The target is a rhodanese domain-containing protein from Bacteria candidate phyla.

Target sequence: MKPKDLKSKITNKEEFILLDVREREEFEPENTIPGAQNMPMGKVFLEAAKGNLPKDKKIITICKKGGRCEIVARELEKKGYDIEHLEGGIDAWKEEAS

Starting antibody Fv, with heavy (HC) and light (LC) chains each numbered sequentially: VH: EVQLQESGAELMKPGASVKISCKATGYIFTEAYMEWIKQRPGHSLEWIGEIRPRSGKTYYNEKVKGKVTFTADASSNTAYMQLSSLTSEDSAVYYCARNYSDDIYWGQGTTLTVSS VL: DIELTQSPATLSVTPGDSVSLSCRASQSIGMDVHWYQQKSHESPRLLIKYAFALESGIPSRFSGSGSGTDFTLSINSVETEDFGVYFCQQVLKKPSTFGGGTKLDIK

The two are predicted to dock like this:
């Protein structure tokens, strides 16, 4: 989804899980999208394999430039998750004017 | 399709400055990063830094601080790297690479030779 | 800066052999490594993103694995077009850094 689509979901108070798949050292509450939980890409794959991620909730993945989160979304979609990524990542989110 | 056309080979004297260009086509220039990479003969690749053409924001490898300046011209879809105070250590192939959400496309490289 | 150590420096093989190329990081970088192939007088070609994700158009005989500090590029049944130099790149921390390369030679 594009940054404007995510902004609409947040504004409309839609329910979803927001995963920041960056490494722990990249993550600060101030440098992510409000409501995001940090779960690095490798840990996302591990927790999915354990059955610890919900399949009955929308998951939106974010990262810095959109690459890591796209890979996570693509791989978990193959496993039946309701998941998509933020196109362009946090960098594109910060550039969204409205 | 993405294309990056770098400027032609340069032969320069020590102490001069040079400006290498990278003309981009096939994508929206302001929606990606432009990265610059150096490769000396027989050596590995060295990441020089990046520019975000939309904002003009740059990041430079500390090893090139004061040597290199990036600019971008959205009206011509061209990124530039200027190297100053050239020495023989600056002799290398210089690549531009477009990074669009970790989709990375490399230019053909510009060979810079600095000799006295 | 994060240092990447590639081994071996040179690997001589016959077409049809299977090989593994090593990249070791000086500190944990999660899965934030890319692999490139570079042939003589050519630009690097991206093979694998983020340790395992094969790029579009790259043959399935290429695969990548690892996390943390130890990463492997594997080529199952090397073909003649695979000879060249292979680089790993860490993309976690700026400045991004490359390994010294592994040269894959015929015999």
């Amino acid at each position: 989804m594009k940054p404007k689509d995510l902004k609409s979901k947040i504004t409309n108070k839609e329910e979803f899980i927001l995963l920041d798949v960056r490494e722990r050292e990249e993550f600060e509450p101030e440098n992510t999208i409000p409501g995001a939980q940090n779960m690095p890409m490798g840990k996302v794959f591990l927790e999915a394999a354990k059955g610890n991620l919900p399949k009955d909730k929308k998951i939106i993945t974010i990262c810095k430039k959109g690459g890591r989160c796209e890979i996570v979304a693509r791989e978990l979609e193959k496993k039946g998750y309701d998941i998509e990524h933020l196109e362009g990542g946090i960098d594109a989110w910060k550039e969204e004017a409205s | 399709e993405v294309q990056l056309q770098e400027s032609g080979a340069e032969l320069m004297k020590p102490g001069a400055s040079v400006k290498i260009s990278c003309k981009a086509t096939g994508y929206i220039f302001t929606e990606a990063y432009m990265e610059w990479i150096k490769q000396r003969p027989g050596h590995s690749l060295e990441w020089i830094g990046e520019i975000r053409p939309r904002s003009g924001k740059t990041y430079y490898n500390e090893k090139v601080k004061g040597k290199v300046t990036f600019t971008a011209d959205a009206s011509s879809n061209t990124a530039y790297m200027q190297l100053s105070s050239l020495t023989s250590e600056d002799s290398a192939v210089y690549y531009c690479a477009r990074n669009y959400s970790d989709d990375i496309y490399w230019g053909q490289g510009t060979t810079l030779t600095v000799s006295s | 800066d994060i240092e990447l150590t590639q081994s071996p420096a040179t690997l001589s093989v016959t077409p049809g052999d299977s090989v593994s190329l090593s990249c070791r990081a000086s500190q944990s970088i999660g899965m934030d490594v890319h692999w490139y192939q570079q042939k003589s007088h050519e630009s690097p070609r991206l093979l694998i993103k983020y340790a395992f994700a094969l790029e579009s158009g790259i043959p399935s005989r290429f695969s990548g694995s690892g996390s943390g500090t130890d990463f492997t590029l594997s080529i199952n049944s090397v073909e003649t077009e695979d000879f060249g130099v292979y680089f790993c790149q860490q993309v976690l921390k700026k400045p991004s850094t490359f390994g010294g390369g592994t040269k894959l030679d015929i015999k």

Every structure and effect on binding described here is computed rather than measured.

## Candidate 1: Both chains

What HC Y33Q + HC E50L + HC R52K + LC K49R produces is much weaker predicted binding. In the starting design, HC Tyr33 lies against target Lys65 and hydrogen-bonds to Asp91, while HC Glu50 and HC Arg52 form salt bridges with target Lys65 and Glu95, respectively. LC Lys49, in the framework, only grazes target Ile71. The candidate cannot be placed reliably on the target. Losing both a ring and an acid beside Lys65 may be costly, but no edit is isolated. The starting design remains the incumbent.

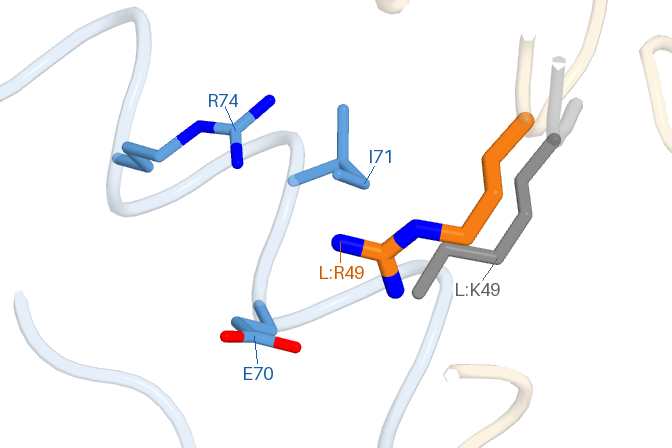
LC K49R near target Glu70, Ile71 and Arg74, with the old side chain gray, the new one orange and target residues blue. Each close-up shows one of several predicted models, with close polar atoms joined by dashes; only those that persist from model to model count as bonds in the text.

## Candidate 2: CDR-L1

LC M31F greatly weakens predicted binding and is discarded. LC Met31 rests on target Met41 and Phe45, a hydrophobic patch on a helix. With phenylalanine, no dependable complex emerges, perhaps because a rigid ring adapts less readily than methionine in this particular background.

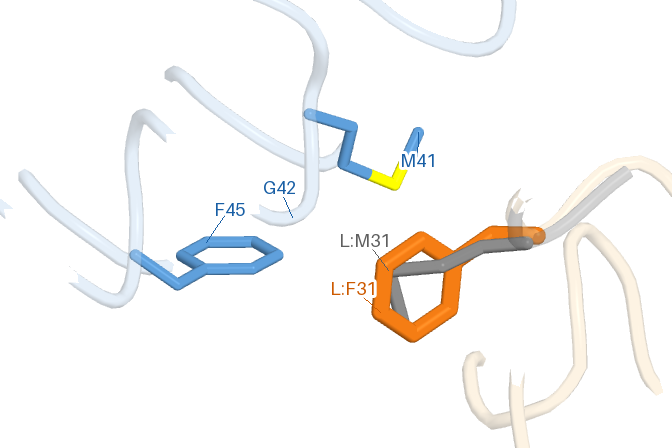
LC M31F beside target Met41, Gly42 and Phe45.

## Candidate 3: CDR-H2, CDR-L2 and CDR-L3

If we introduce HC R52I + LC Y50H + LC F52L + LC K93Q, we see far looser predicted binding. The edits remove the charges that pair HC Arg52 with target Glu95 and LC Lys93 with target Glu25. They also shrink LC Tyr50, which touches target Met41, Arg68 and Ile71, and LC Phe52, which touches target Phe45, Ile71 and Glu75. The new binding mode is uncertain, so the losses of charge and surface cannot be weighed separately. The incumbent stands.

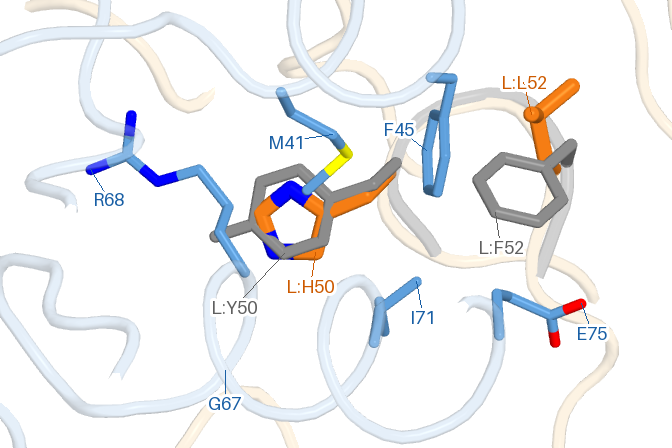
LC Y50H + LC F52L, laid onto the incumbent's pose, near target Met41, Phe45, Arg68 and Ile71.

## Candidate 4: CDR-H3

Set against the incumbent, HC S101N is predicted to bind about equally well. HC Ser101 hydrogen-bonds to the backbone of target Lys65, whereas the longer asparagine reaches the backbone of Gly88. Both sit against target Gly66. Elsewhere, LC Asp32 stops packing against target Arg68. The hydrogen bonds appear to be an even trade, and the edit is not retained.

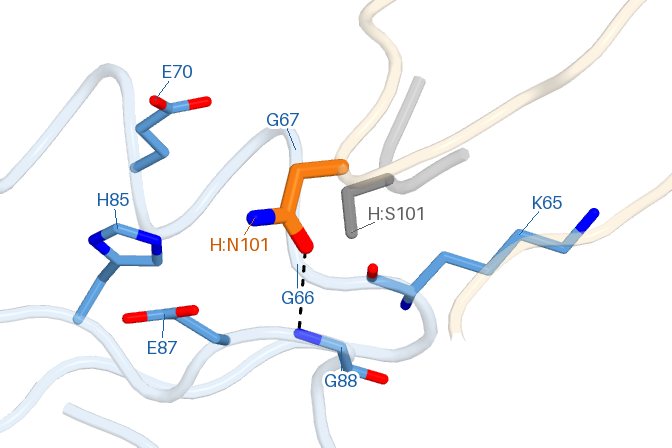
HC S101N among target Lys65, Gly66, Glu70, His85 and Gly88.

## Candidate 5: CDR-L2

The predicted consequence of LC F52P is severely weakened binding, and the edit is dropped. The ring of LC Phe52 covers target Phe45, Ile71 and Glu75, and with proline the antibody has no well-defined position. Proline offers little reach and restricts the backbone, so either lost packing or a distorted loop could be responsible.

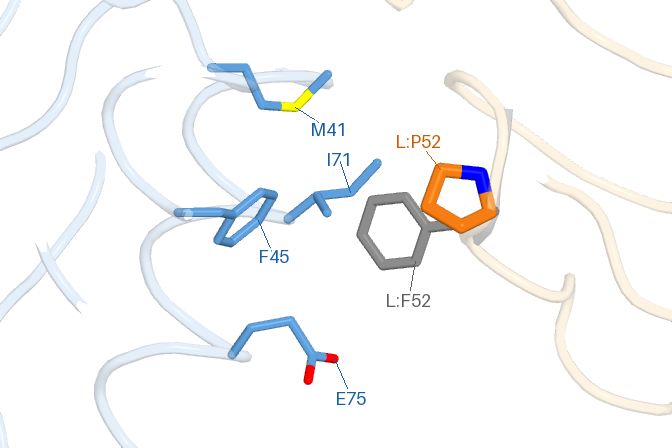
LC F52P facing target Met41, Phe45, Ile71 and Glu75.

## Candidate 6: CDR-H3

What HC N99D produces is tighter predicted binding. HC Asn99 only brushes target Lys65, but aspartate forms a salt bridge with it. Because the side chains are nearly the same shape, the edit probably adds a complementary charge with little need for extra room. The gain comes although LC Asp32 again loses its packing against target Arg68. This candidate becomes the incumbent.

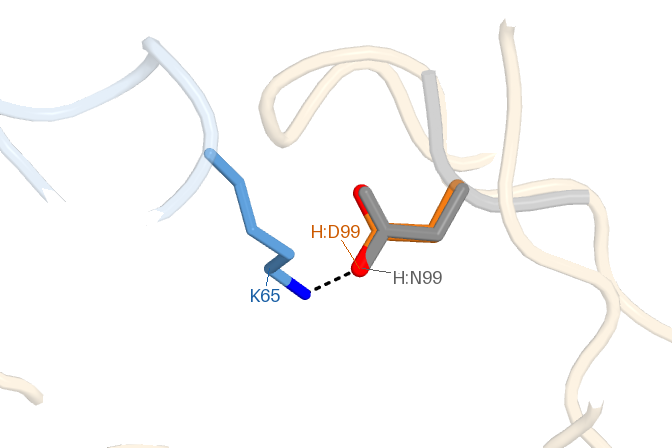
HC N99D beside target Lys65.

## Candidate 7: CDR-H2, CDR-H3 and CDR-L1

HC P53I + HC R54P + HC S101N + LC M31F improves predicted binding, and all four edits are carried forward. HC position 53 has no persistent target contact before or after. HC Pro54 gives up the arginine's salt bridge with target Glu95 but stays against that residue. HC Asn101 keeps the contact with target Gly66 and hydrogen-bonds to Glu70, His85 and the Gly88 backbone, a role suited to an amide that both donates and accepts. LC Phe31 rests on target Met41, as methionine did.

Unedited residues also adjust. HC Glu31 gains a salt bridge with target Lys2, and HC Tyr33 shifts its hydrogen bond from target Asp91 to Glu95, against which it now packs. LC Asp32 is no longer close to the like charge of target Glu23, and LC Tyr50 leaves target Met41.

No single edit can take the credit. In the starting design, HC S101N alone was neutral and LC M31F alone was very unfavorable, which suggests that their effects depend on the surrounding sequence.

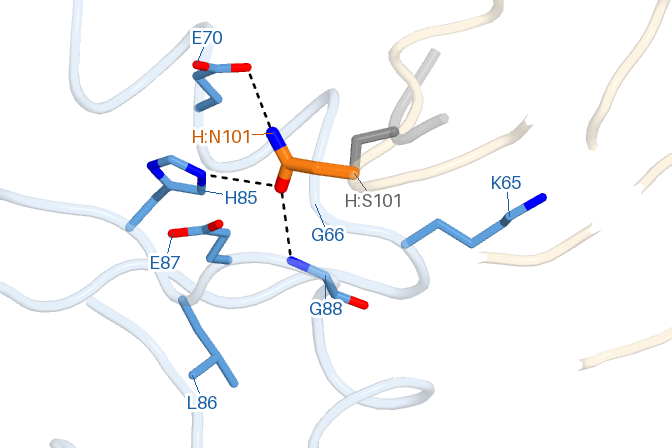
HC S101N with target Gly66, Glu70, His85, Glu87 and Gly88.

## Candidate 8: CDR-H1

If we introduce HC Y33D, predicted binding becomes much looser, so the incumbent stays. HC Tyr33 lies against target Lys65 and Glu95 and hydrogen-bonds to the latter. The aspartate variant yields no trustworthy complex. An acid might seem a good partner for Lys65, but it probably cannot replace the ring's surface, and it brings negative charge toward target Asp91 and Glu95.

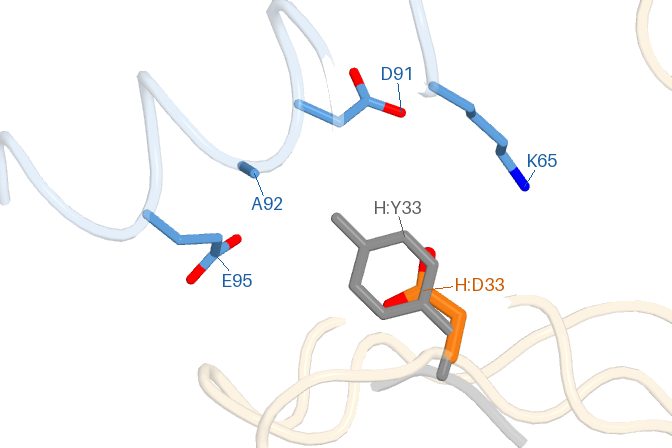
HC Y33D near target Lys65, Asp91, Ala92 and Glu95.

## Candidate 9: Three HC loops and CDR-L3

Compared with the incumbent, HC Y33D + HC P54R + HC N101S + LC L92F is predicted to bind far more weakly and is set aside. Two edits restore starting residues, replacing HC Pro54 at target Glu95 and HC Asn101 at target Glu70, His85 and Gly88. LC L92F enlarges a side chain resting on target Glu26. No reliable arrangement results. Since HC Y33D was very damaging alone, we learn little about the other edits, except that they do not rescue it.

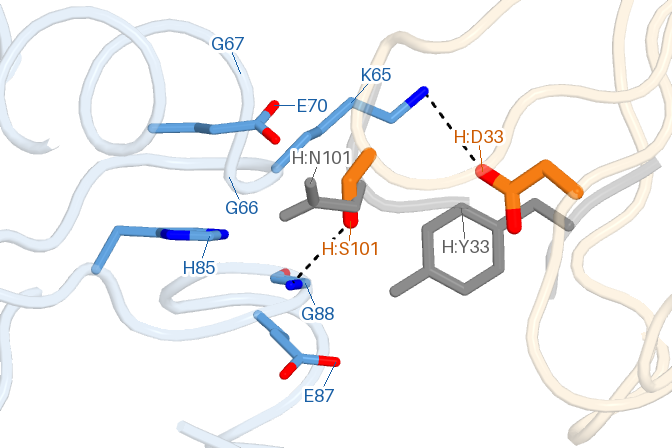
HC N101S + HC Y33D near target Lys65, Gly66, Glu70, His85 and Gly88.

## Candidate 10: CDR-H3

The expected consequence of HC Y100L is sharply weakened binding, and tyrosine is kept. HC Tyr100 hydrogen-bonds to target Glu87, which a leucine side chain cannot do. The variant's placement is uncertain, so the loss may reflect the missing hydroxyl, the missing ring or both.

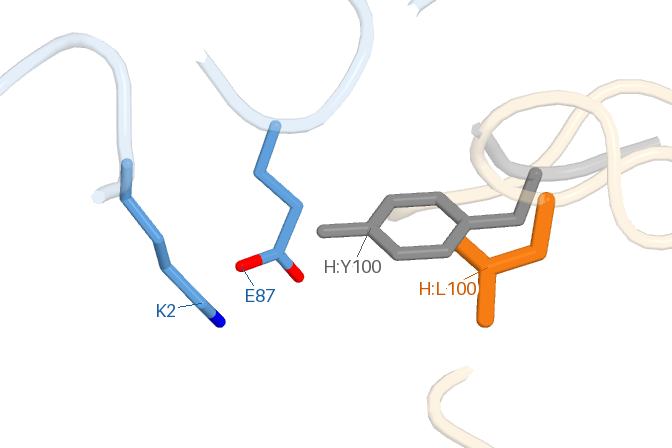
HC Y100L, laid onto the incumbent's pose, near target Lys2 and Glu87.

## Candidate 11: Loops of both chains

What HC R52G + HC D99E + LC F31S + LC F52L produces is far weaker predicted binding. In the incumbent, HC Arg52 pairs with target Asp91 despite the nearby positive charge of Lys64, and HC Asp99 pairs with target Lys65. LC Phe31 and LC Phe52 both touch target Met41, and the latter also reaches Ile71. The edits remove the arginine, lengthen the acid and take away both rings. With no credible pose, the cause is unresolved, and the incumbent is unchanged.

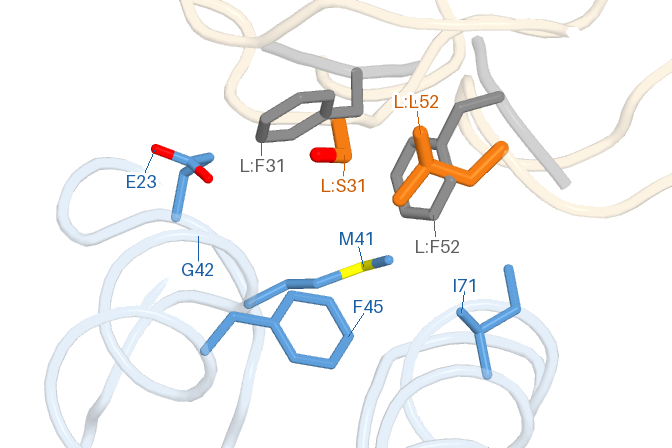
LC F31S + LC F52L near target Met41, Gly42, Phe45 and Ile71.

## Candidate 12: CDR-H2

HC P54V markedly weakens predicted binding and is not kept. Valine packs against target Glu95 just as proline does. However, HC Tyr33 loses its packing and hydrogen bond with Glu95 and returns to target Asp91. Meanwhile, HC Glu35 and HC Glu50 gain salt bridges with target Lys65, and HC Arg52 is no longer close to target Lys64. These partly favorable changes do not readily explain so large a loss.

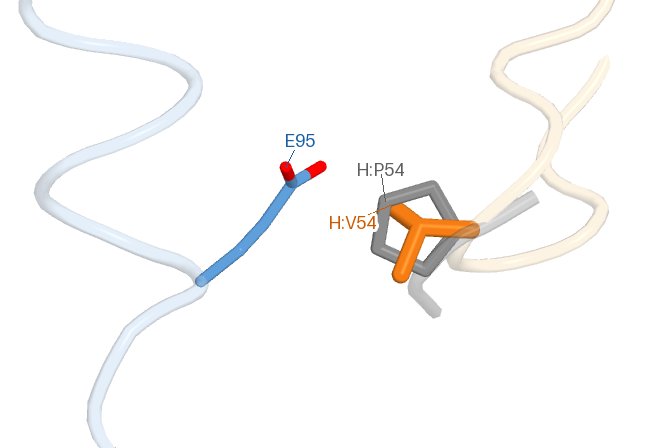
HC P54V beside target Glu95.

## Candidate 13: CDR-H2

If we introduce HC P54Y, we again see much looser predicted binding, and proline stays. Tyrosine also rests on target Glu95, and the surrounding contacts change as they did with valine. Such different side chains giving the same result suggests that the loss of proline is what matters. In this background, its constrained backbone may hold the loop in a shape that helps HC Tyr33 meet Glu95.

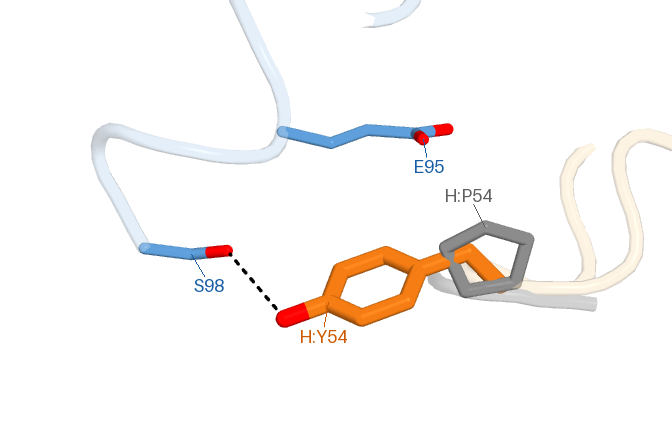
HC P54Y near target Glu95 and Ser98.

## Candidate 14: CDR-H2

Relative to the incumbent, HC S55R is predicted to bind more tightly, and it becomes the new incumbent. HC Ser55 hydrogen-bonds to target Glu95 through both its backbone and its side chain. Arginine instead packs against Glu95 and hydrogen-bonds to that residue's backbone. Its length probably adds useful contact at the end of the target helix. Positive charge may also suit this acidic stretch, although the new arginine shows no salt bridge.

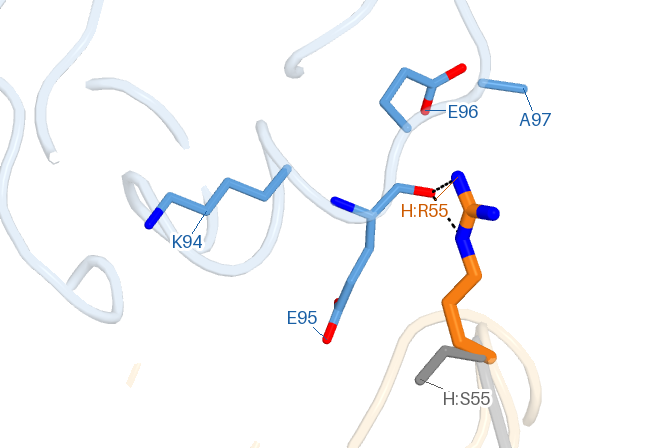
HC S55R beside target Lys94, Glu95, Glu96 and Ala97.

## Candidate 15: CDR-H1, CDR-H3 and CDR-L2

The predicted consequence of HC E35F + HC N101D + HC D102T + LC Y50W is greatly weakened binding, so none is retained. HC Glu35 makes only marginal contact with target Lys65. HC Asp102 lies against target Lys65 and Gly67 and hydrogen-bonds to the Gly67 backbone, while LC Tyr50 covers target Gly67, Arg68 and Ile71. The candidate has no clear binding mode. Aspartate at HC position 101 would lose the amide donor and put negative charge beside target Glu70 and Glu87, though crowding from the new rings could also contribute.

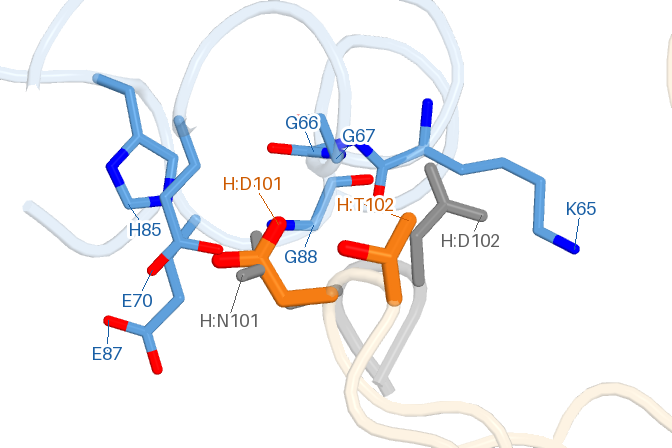
HC N101D + HC D102T, laid onto the incumbent's pose, near target Lys65, Gly67, Glu70, His85 and Glu87.

## Candidate 16: CDR-H1, CDR-H3 and CDR-L2

HC E31K + HC N101I + HC D102I + LC Y50F strongly weakens predicted binding, and the incumbent holds. HC E31K reverses the charge that pairs with target Lys2. The isoleucines cannot offer side-chain hydrogen bonds where HC Asn101 meets target Glu70, His85 and Gly88 and HC Asp102 meets target Gly67. LC Y50F removes a hydroxyl but preserves the ring that covers target Arg68 and Ile71. Lost polar complementarity is a plausible cause, but the complex is too uncertain to assign it to any edit.

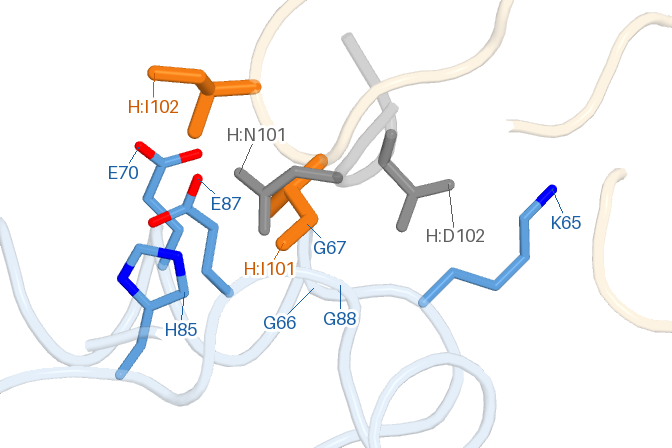
HC N101I + HC D102I, laid onto the incumbent's pose, near target Gly66, Gly67, Glu70, His85 and Gly88.

## What the predictions favor

The best design is candidate 14, which carries HC P53I + HC R54P + HC S55R + HC N99D + HC S101N + LC M31F. Its interface is modelled with confidence, and it is predicted to bind far better than the starting design.

Final sequence: VH: EVQLQESGAELMKPGASVKISCKATGYIFTEAYMEWIKQRPGHSLEWIGEIRIPRGKTYYNEKVKGKVTFTADASSNTAYMQLSSLTSEDSAVYYCARDYNDDIYWGQGTTLTVSS VL: DIELTQSPATLSVTPGDSVSLSCRASQSIGFDVHWYQQKSHESPRLLIKYAFALESGIPSRFSGSGSGTDFTLSINSVETEDFGVYFCQQVLKKPSTFGGGTKLDIK

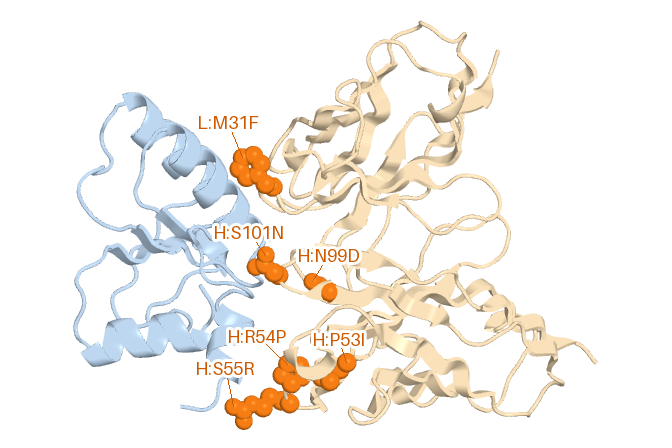
The final complex, with the target pale blue, the binder pale orange and side chains that differ from the start shown as orange spheres.

Around target Lys65 and Glu95, the predictions favor a short acid at HC 99, tyrosine at HC 33, proline at HC 54 and arginine at HC 55, each supported by single edits. HC Arg52 pairs with target Asp91 and Glu95, and HC Glu31 with target Lys2, although neither was changed alone.

The target surface spanning Gly66, Gly67, Glu70, His85, Glu87 and Gly88 appears to want hydrogen-bonding side chains, supplied by HC Tyr100, Asn101 and Asp102. Of these, the tyrosine has the clearest individual support. The helical patch at target Met41 and Ile71 is covered by the aromatic LC Phe31, Tyr50 and Phe52, while LC Asp32 pairs with neighboring target Arg68.

The predictions argue against aspartate at HC 33, leucine at HC 100, proline at LC 52, and valine or tyrosine in place of HC Pro54. They also caution against judging an edit apart from its background, since LC Phe31 is strongly disfavored in the starting design yet belongs to the best one.